Shaping a minibinder against a Corynebacterium DinB superfamily protein

Our starting design was a 74-residue helical minibinder, set against a DinB superfamily protein from Corynebacterium mainly through its first two helices. Every structure and binding effect here was predicted by computation, and none was measured.

The target sequence: MNTTAFITDLADRAEFSLNQIRDFTPAEFNAHPQMHPNSAAWLLWHTGREMDAQLAALSDHEEVWTAEGFQKRFGLGELGDSFGYGHSQDEARSIQIEDQQGLTEYVRATIAEVKKRADQWEKKDWEEVIDTYNGEDITRAVRVTSLLIDAIEHLAQVNYIAGCKDFG

The starting binder: GRRRRYDKELIFFLKYELRRLEKGADPEKVYRMIERHARNYGKEERELVEKFKKDLTVESFEKLIEEMQELMRR

Here is the predicted structure of the unmutated complex.
């Protein structure tokens, strides 16, 4: 299995996990189970944002968030236009989105963009060092693997919340 | 937990904000975003960000990122 095929399989697994998320009511979607600052809405928003921002940096392309009109659709301001790294509890709670279908569409479009870009990359592109951290090289393959694994983890958290009976 | 994961997230975040500054974003908004983010880190990280406040240029930000990485190697 070549790298493109492996990455496409991971993206398909993320999409499968996304498609398993049930419909929440808006109150459930924005609830904070166990008083946790990260709601299902926050997790789904963050999932799309972290994939989108990281992928766009790899190809210097416009993020799906802006290019496909999701920024305007949600109107979340500067905090929503970021990706949630280092949110305080109040900042995380300020992310409130009633449009679960829109967020699902956004995450799906971002996964599709990952697959589209992966299909354009060959062995040399996957092996390219795209960043360094503490003298260690980070390849495109490692970065793309990481952003998909992070997405799968967050989507699993949303699906766990979907099974909860007490939202706070 | 694995500290390297959180260090990589901070460095990626700073590089993302540097790109915004390079593309003409308001330097004060860039500073506010990284200052807010730095509140979740230690005193030394916050002091480096406050040093950047004194000169909101691409060159100063590149130095901030370099110094932040050096701090993380300790």
């Amino acid at each position: 299995m070549n790298t493109t095929a492996f990455i496409t399989d991971l993206a398909d697994r993320a999409e499968f996990s996304l498609n398993q998320i049930r419909d929440f009511t808006p109150a459930e979607f924005n609830a904070h189970p166990q008083m946790h600052p990260n709601s299902a809405a926050w997790l789904l928003w963050h999932t799309g944002r972290e994939m989108d921002a990281q992928l766009a940096a790899l190809s210097d392309h416009e993020e799906v968030w802006t290019a496909e009109g999701f920024q305007k659709r949600f109107g979340l301001g500067e905090l929503g236009d970021s990706f949630g790294y280092g949110h305080s509890q109040d900042e995380a709670r300020s992310i409130q989105i009633e449009d679960q279908q829109g967020l699902t569409e956004y995450v799906r479009a971002t996964i599709a963009e990952v697959k589209k870009r992966a299909d354009q990359w060959e062995k040399k592109d996957w092996e390219e060092v795209i960043d360094t951290y503490n003298g260690e090289d980070i390849t495109r393959a490692v970065r793309v693997t990481s952003l998909l694994i992070d997405a799968i983890e967050h989507l699993a958290q949303v699906n766990y919340i979907a099974g909860c009976k007490d939202f706070g | 937990g694995r500290r390297r994961r959180y260090d990589k997230e901070l460095i990626f975040f700073l590089k993302y904000e540097l790109r915004r500054l390079e593309k003409g974003a308001d330097p004060e908004k860039v500073y506010r975003m990284i200052e807010r983010h730095a509140r979740n880190y230690g005193k030394e990280e916050r002091e480096l960000v406050e040093k950047f406040k004194k000169d909101l240029t691409v060159e100063s930000f590149e130095k901030l990122i370099e110094e932040m990485q050096e701090l993380m190697r300790r």

On binder helix 1, D7, K8 and I11 leaned against target Y133, and K15 formed a salt bridge with target D131. Binder F12, F13 and Y16 gathered around target F83, with Y16 also hydrogen bonding to target E63. From helix 2, H37 met target Y85 and R36 paired with target E91, while M72 reached Y133 from helix 4. Mutations always refer to the binder, and each variant was built on the running best.

Let's talk about I to L at position 11, R to Q at position 19 and R to L at position 36. Together they hurt predicted binding. The original residues had touched target Y133, A57 and E91, respectively. Leucine cannot form the salt bridge that R36 had, which may have mattered, but the variant could not be placed reliably on the target.

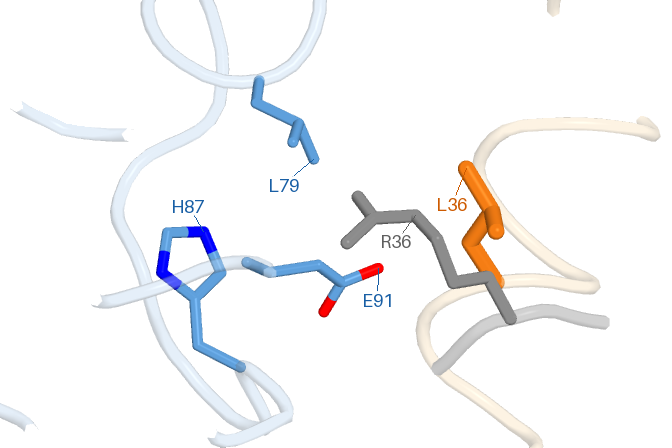
R to L at position 36 near target L79, H87 and E91, with the old side chain gray, the new one orange and target residues blue. Here and below, any dashes link polar atoms that lie close in one sampled model; only those that persist from model to model count as bonds in the text.

For D to F at position 7 with R to H at position 73, the computed verdict was little change. F7 only grazed target Y133, where aspartate had rested against it. H73 gained a hydrogen bond to target N134, but binder R36 lost its salt bridge to E91, so gains and losses may have cancelled.

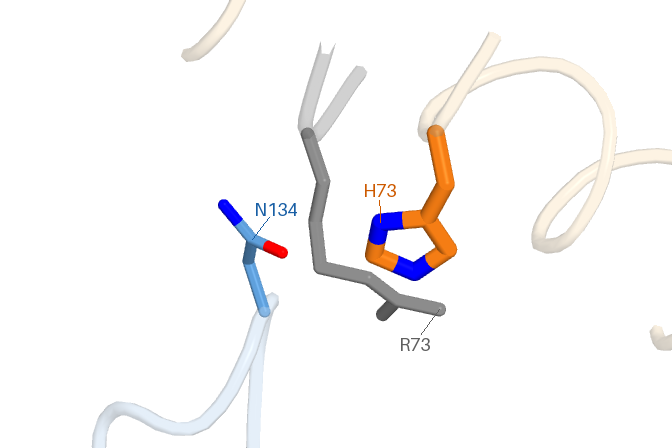
R to H at position 73 beside target N134.

The variant with D to F at position 7 and Y to N at position 16 was predicted to bind far worse, and gave no dependable pose. Since the mutation at 7 had just been tolerated, suspicion fell on position 16. Asparagine was probably too short to cover target A53 and F83 while reaching E63, as tyrosine had.

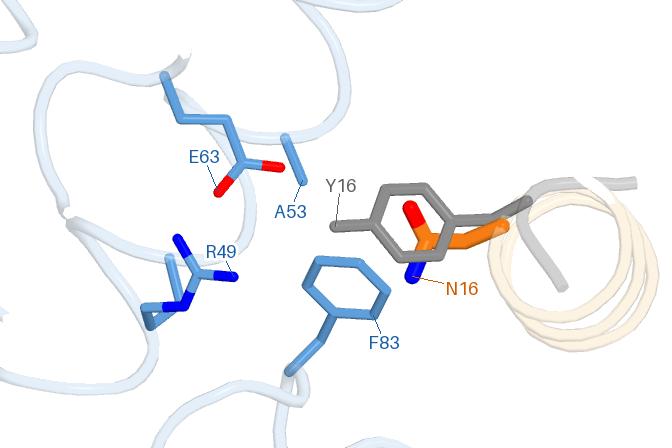
Y to N at position 16 among target R49, A53, E63 and F83.

Relative to the running best, Y to D at position 6 with Y to H at position 41 strengthened the modelled association. Neither position, in helix 1 and a loop respectively, held a steady target contact before or after. Binder F12 picked up target Y85 while D7 let go of Y133, but the contacts did not really explain the gain. Both mutations were carried forward.

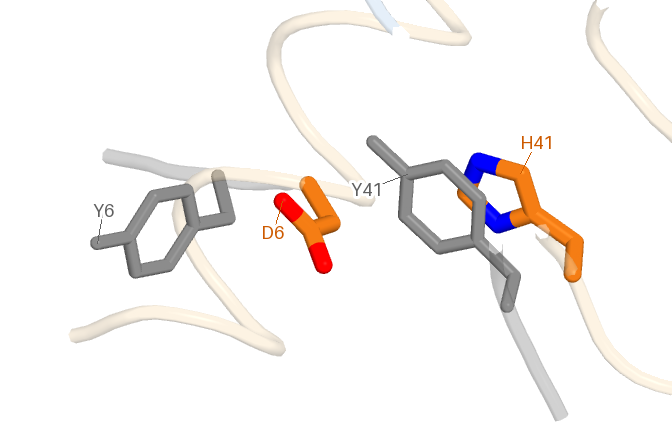
Y to H at position 41 and Y to D at position 6, with no target residue near enough to draw.

With E to I at position 9 and F to I at position 12, predicted affinity was lower. Position 9 kept its contact with target Y85. However, F12 had lain against target Q54, F83 and Y85, and isoleucine merely brushed the first two, suggesting that a shorter, branched side chain filled this space poorly.

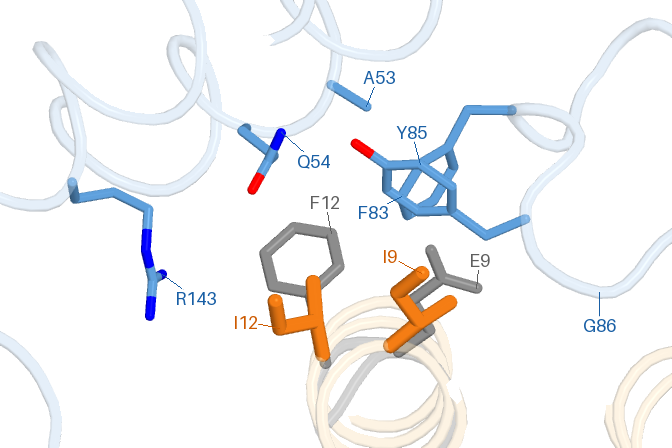
F to I at position 12 and E to I at position 9, near target Q54, F83 and Y85.

Now consider E to D at position 9 with R to M at position 32, which hurt predicted binding. D9 still met target Y85, though binder F12 no longer did. On helix 2, neutral methionine gave up the salt bridge from R32 to target E78, a plausible cost on this acidic surface.

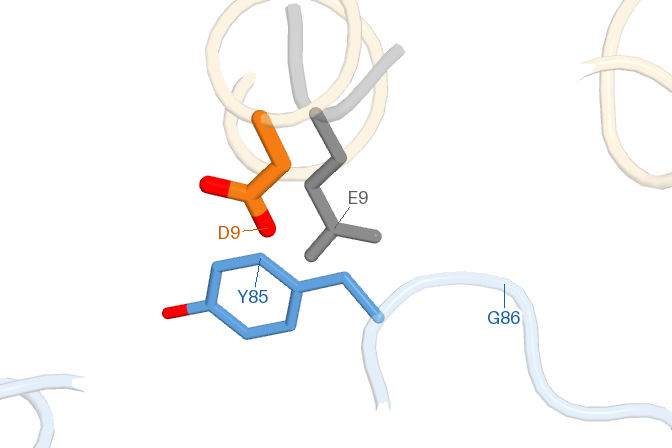
E to D at position 9 beside target Y85 and G86.

For F to I at position 13, K to E at position 29 and H to A at position 37, the computed verdict was a large improvement. I13 kept the contact with target F83 and added Y85, while A37 kept Y85 and released G86. Smaller side chains may have let the helices settle around this loop. Binder R5 also gained a salt bridge to target E153, and the backbone of D6 hydrogen bonded to Y85. E29 moved close to target E78, an unpromising pairing of like charges. No single mutation could take the credit, and all three were kept.

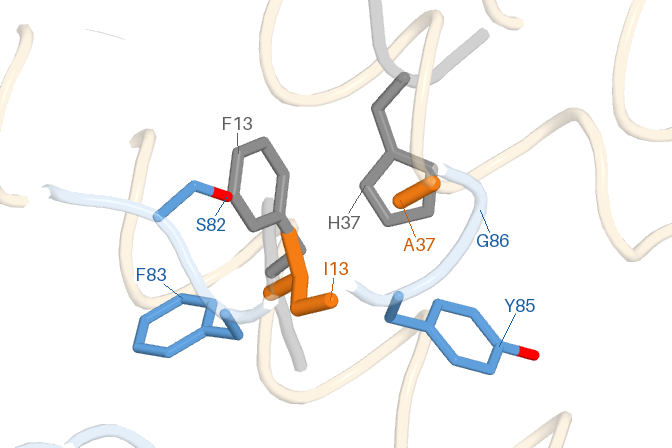
F to I at position 13 and H to A at position 37, beside target S82, F83, Y85 and G86.

The variant with Y to R at position 16 and M to Y at position 72 was predicted to bind far worse. R16 made a salt bridge to target E63 and still touched F83, but it lost A53 and brought positive charge near target R49. Y72 made firmer contact with Y133 than methionine had. As with asparagine earlier, losing the ring at 16 seemed the likelier problem.

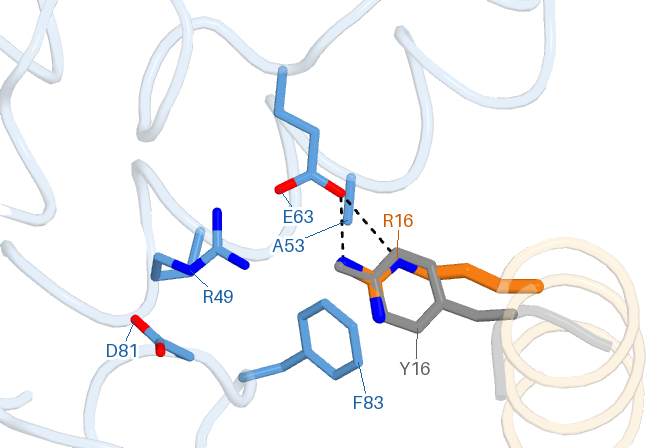
Y to R at position 16 among target R49, A53, E63 and F83.

Together, D to V at position 7, K to W at position 8 and N to F at position 40 greatly weakened the modelled association. V7 stayed against target Y133, but W8 left it for R143, and position 40 shifted from target Y85 to G86. The bulky rings may have disturbed the fit around both tyrosines.

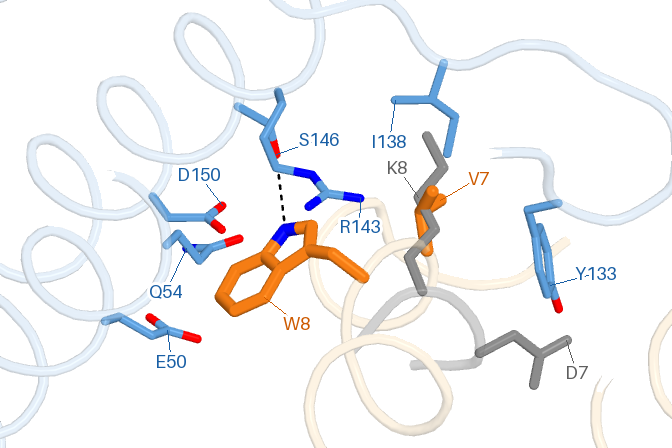
K to W at position 8 and D to V at position 7, near target Y133, I138 and R143.

With L to I at position 10 and F to L at position 12, predicted affinity was far lower. Position 10 only skimmed target Y85 either way. F12 had rested on the target helix at A53 and Q54, whereas leucine made only glancing contacts. Hydrophobicity alone apparently did not replace the flat ring.

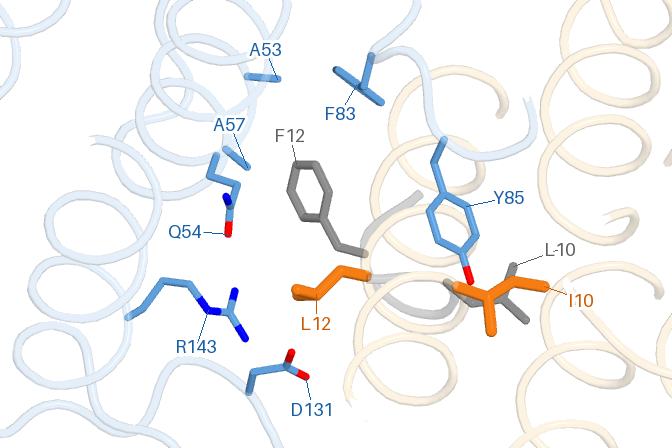
F to L at position 12 and L to I at position 10, near target A53, Q54, F83 and Y85.

Let's turn to F to A at position 12 with M to Q at position 72, which badly hurt predicted binding. Position 72 remained marginal against target Y133 and N134. Alanine lost the contacts with A53 and Q54, presumably leaving a gap where the ring had been.

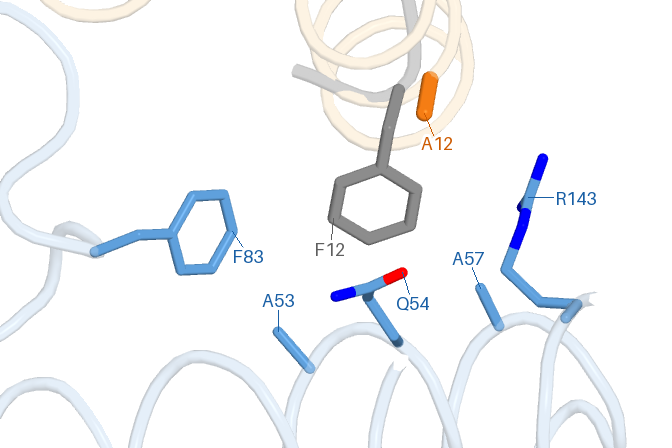
F to A at position 12 near target A53, Q54 and F83.

For D to Q at position 6 with F to M at position 12, the computed verdict was a large loss. Q6 kept the backbone hydrogen bond to target Y85 but no longer nestled against it. M12 reached Q54 and F83 while missing A53, so a flexible chain may have been a poor substitute for a rigid ring.

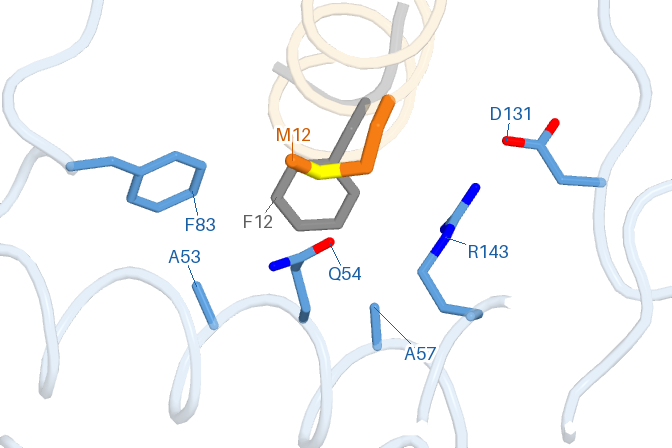
F to M at position 12 near target A53, Q54 and F83.

The variant with F to Y at position 12 and K to R at position 15 was predicted to bind far worse. R15 preserved the salt bridge to target D131 and hydrogen bonded to the T132 backbone. Y12 hydrogen bonded to the Q54 backbone but lost A53. The extra hydroxyl may have displaced the ring, and the new hydrogen bonds did not rescue the design.

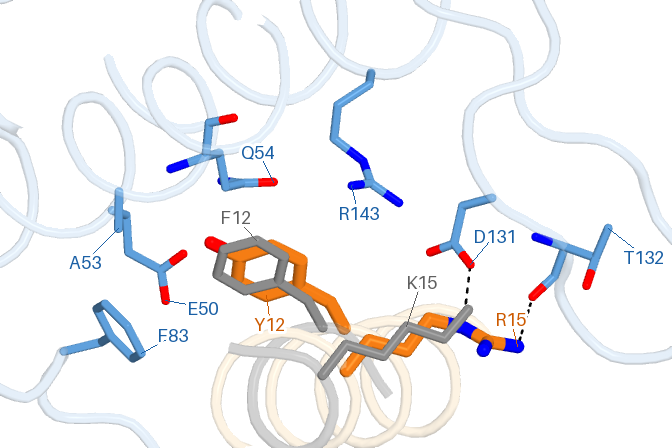
F to Y at position 12 and K to R at position 15, near target A53, Q54, D131 and T132.

Relative to the running best, K to E at position 8 with M to F at position 72 strengthened the modelled association. E8 kept target Y133 and added I138, while F72 settled against Y133, which methionine had hardly reached. Binder E9 also gained a hydrogen bond to Q54, and F12 regained F83. Fuller enclosure of Y133 could explain the gain, although Y72 had made that contact in a losing variant. Both mutations were carried forward.

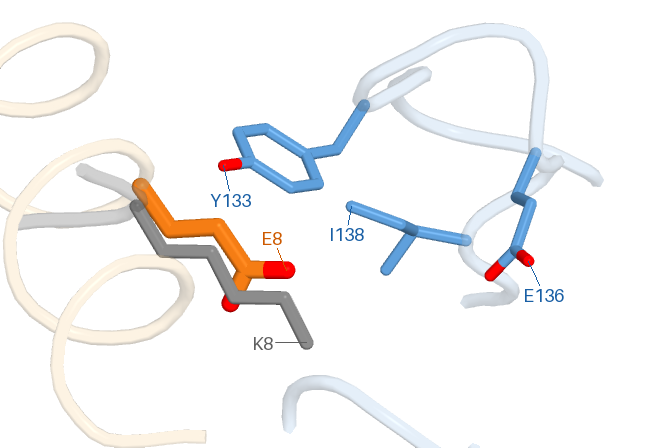
K to E at position 8 beside target Y133, E136 and I138.

With R to Y at position 3, F to Y at position 12 and Q to S at position 69, predicted affinity was far lower. Y3 found target S146 and I149, and position 69 lost its faint touch on D131. Y12 gave up A53 and F83, lying against Q54 and R143 instead, while binder R4 and R5 lost salt bridges to E136 and D150. Tyrosine again seemed to misfit at 12.

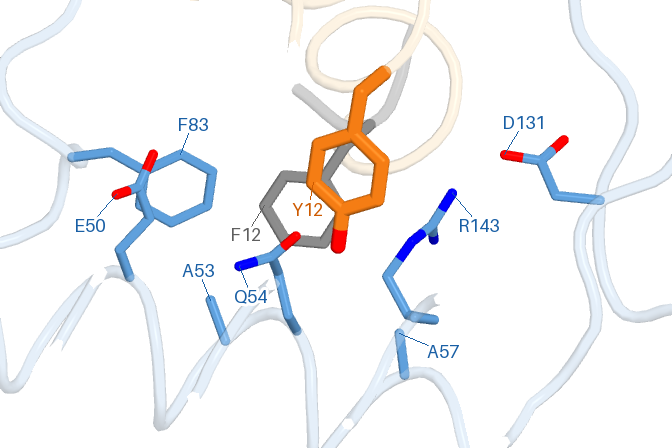
F to Y at position 12 near target A53, Q54, F83 and R143.

The best design overall was therefore the one that added E8 and F72 to the retained D6, I13, E29, A37 and H41. It was predicted to bind far better than the start, with a confidently modelled interface.

Its sequence: GRRRRDDEELIFILKYELRRLEKGADPEEVYRMIERAARNHGKEERELVEKFKKDLTVESFEKLIEEMQELFRR

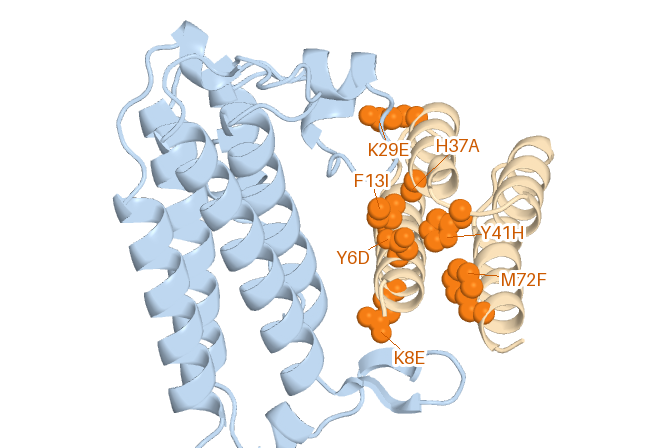
The final complex, with the target pale blue, the binder pale orange and side chains that differ from the start as orange spheres.

So what does this target want? The predictions favored phenylalanine at binder position 12, against target A53, Q54 and F83, and tyrosine at 16, spanning A53, F83 and E63. Every variant replacing either fared worse, although each carried other mutations too. They favored compact I13 and A37 beside target Y85, with D6 and H41 also meeting that ring, and R4, D7, E8 and F72 around target Y133.

Around these contacts, the favored design matched positive binder residues to target acids: R4 to E136, R5 to D150 and E153, K15 to D131, R32 and R36 to E78, and R36 and R39 to E91. The predictions argued against aliphatic residues or an added hydroxyl at 12, against losing the ring at 16 and, more tentatively, against bulky rings at 8 and 40 or stripping the arginines from helix 2.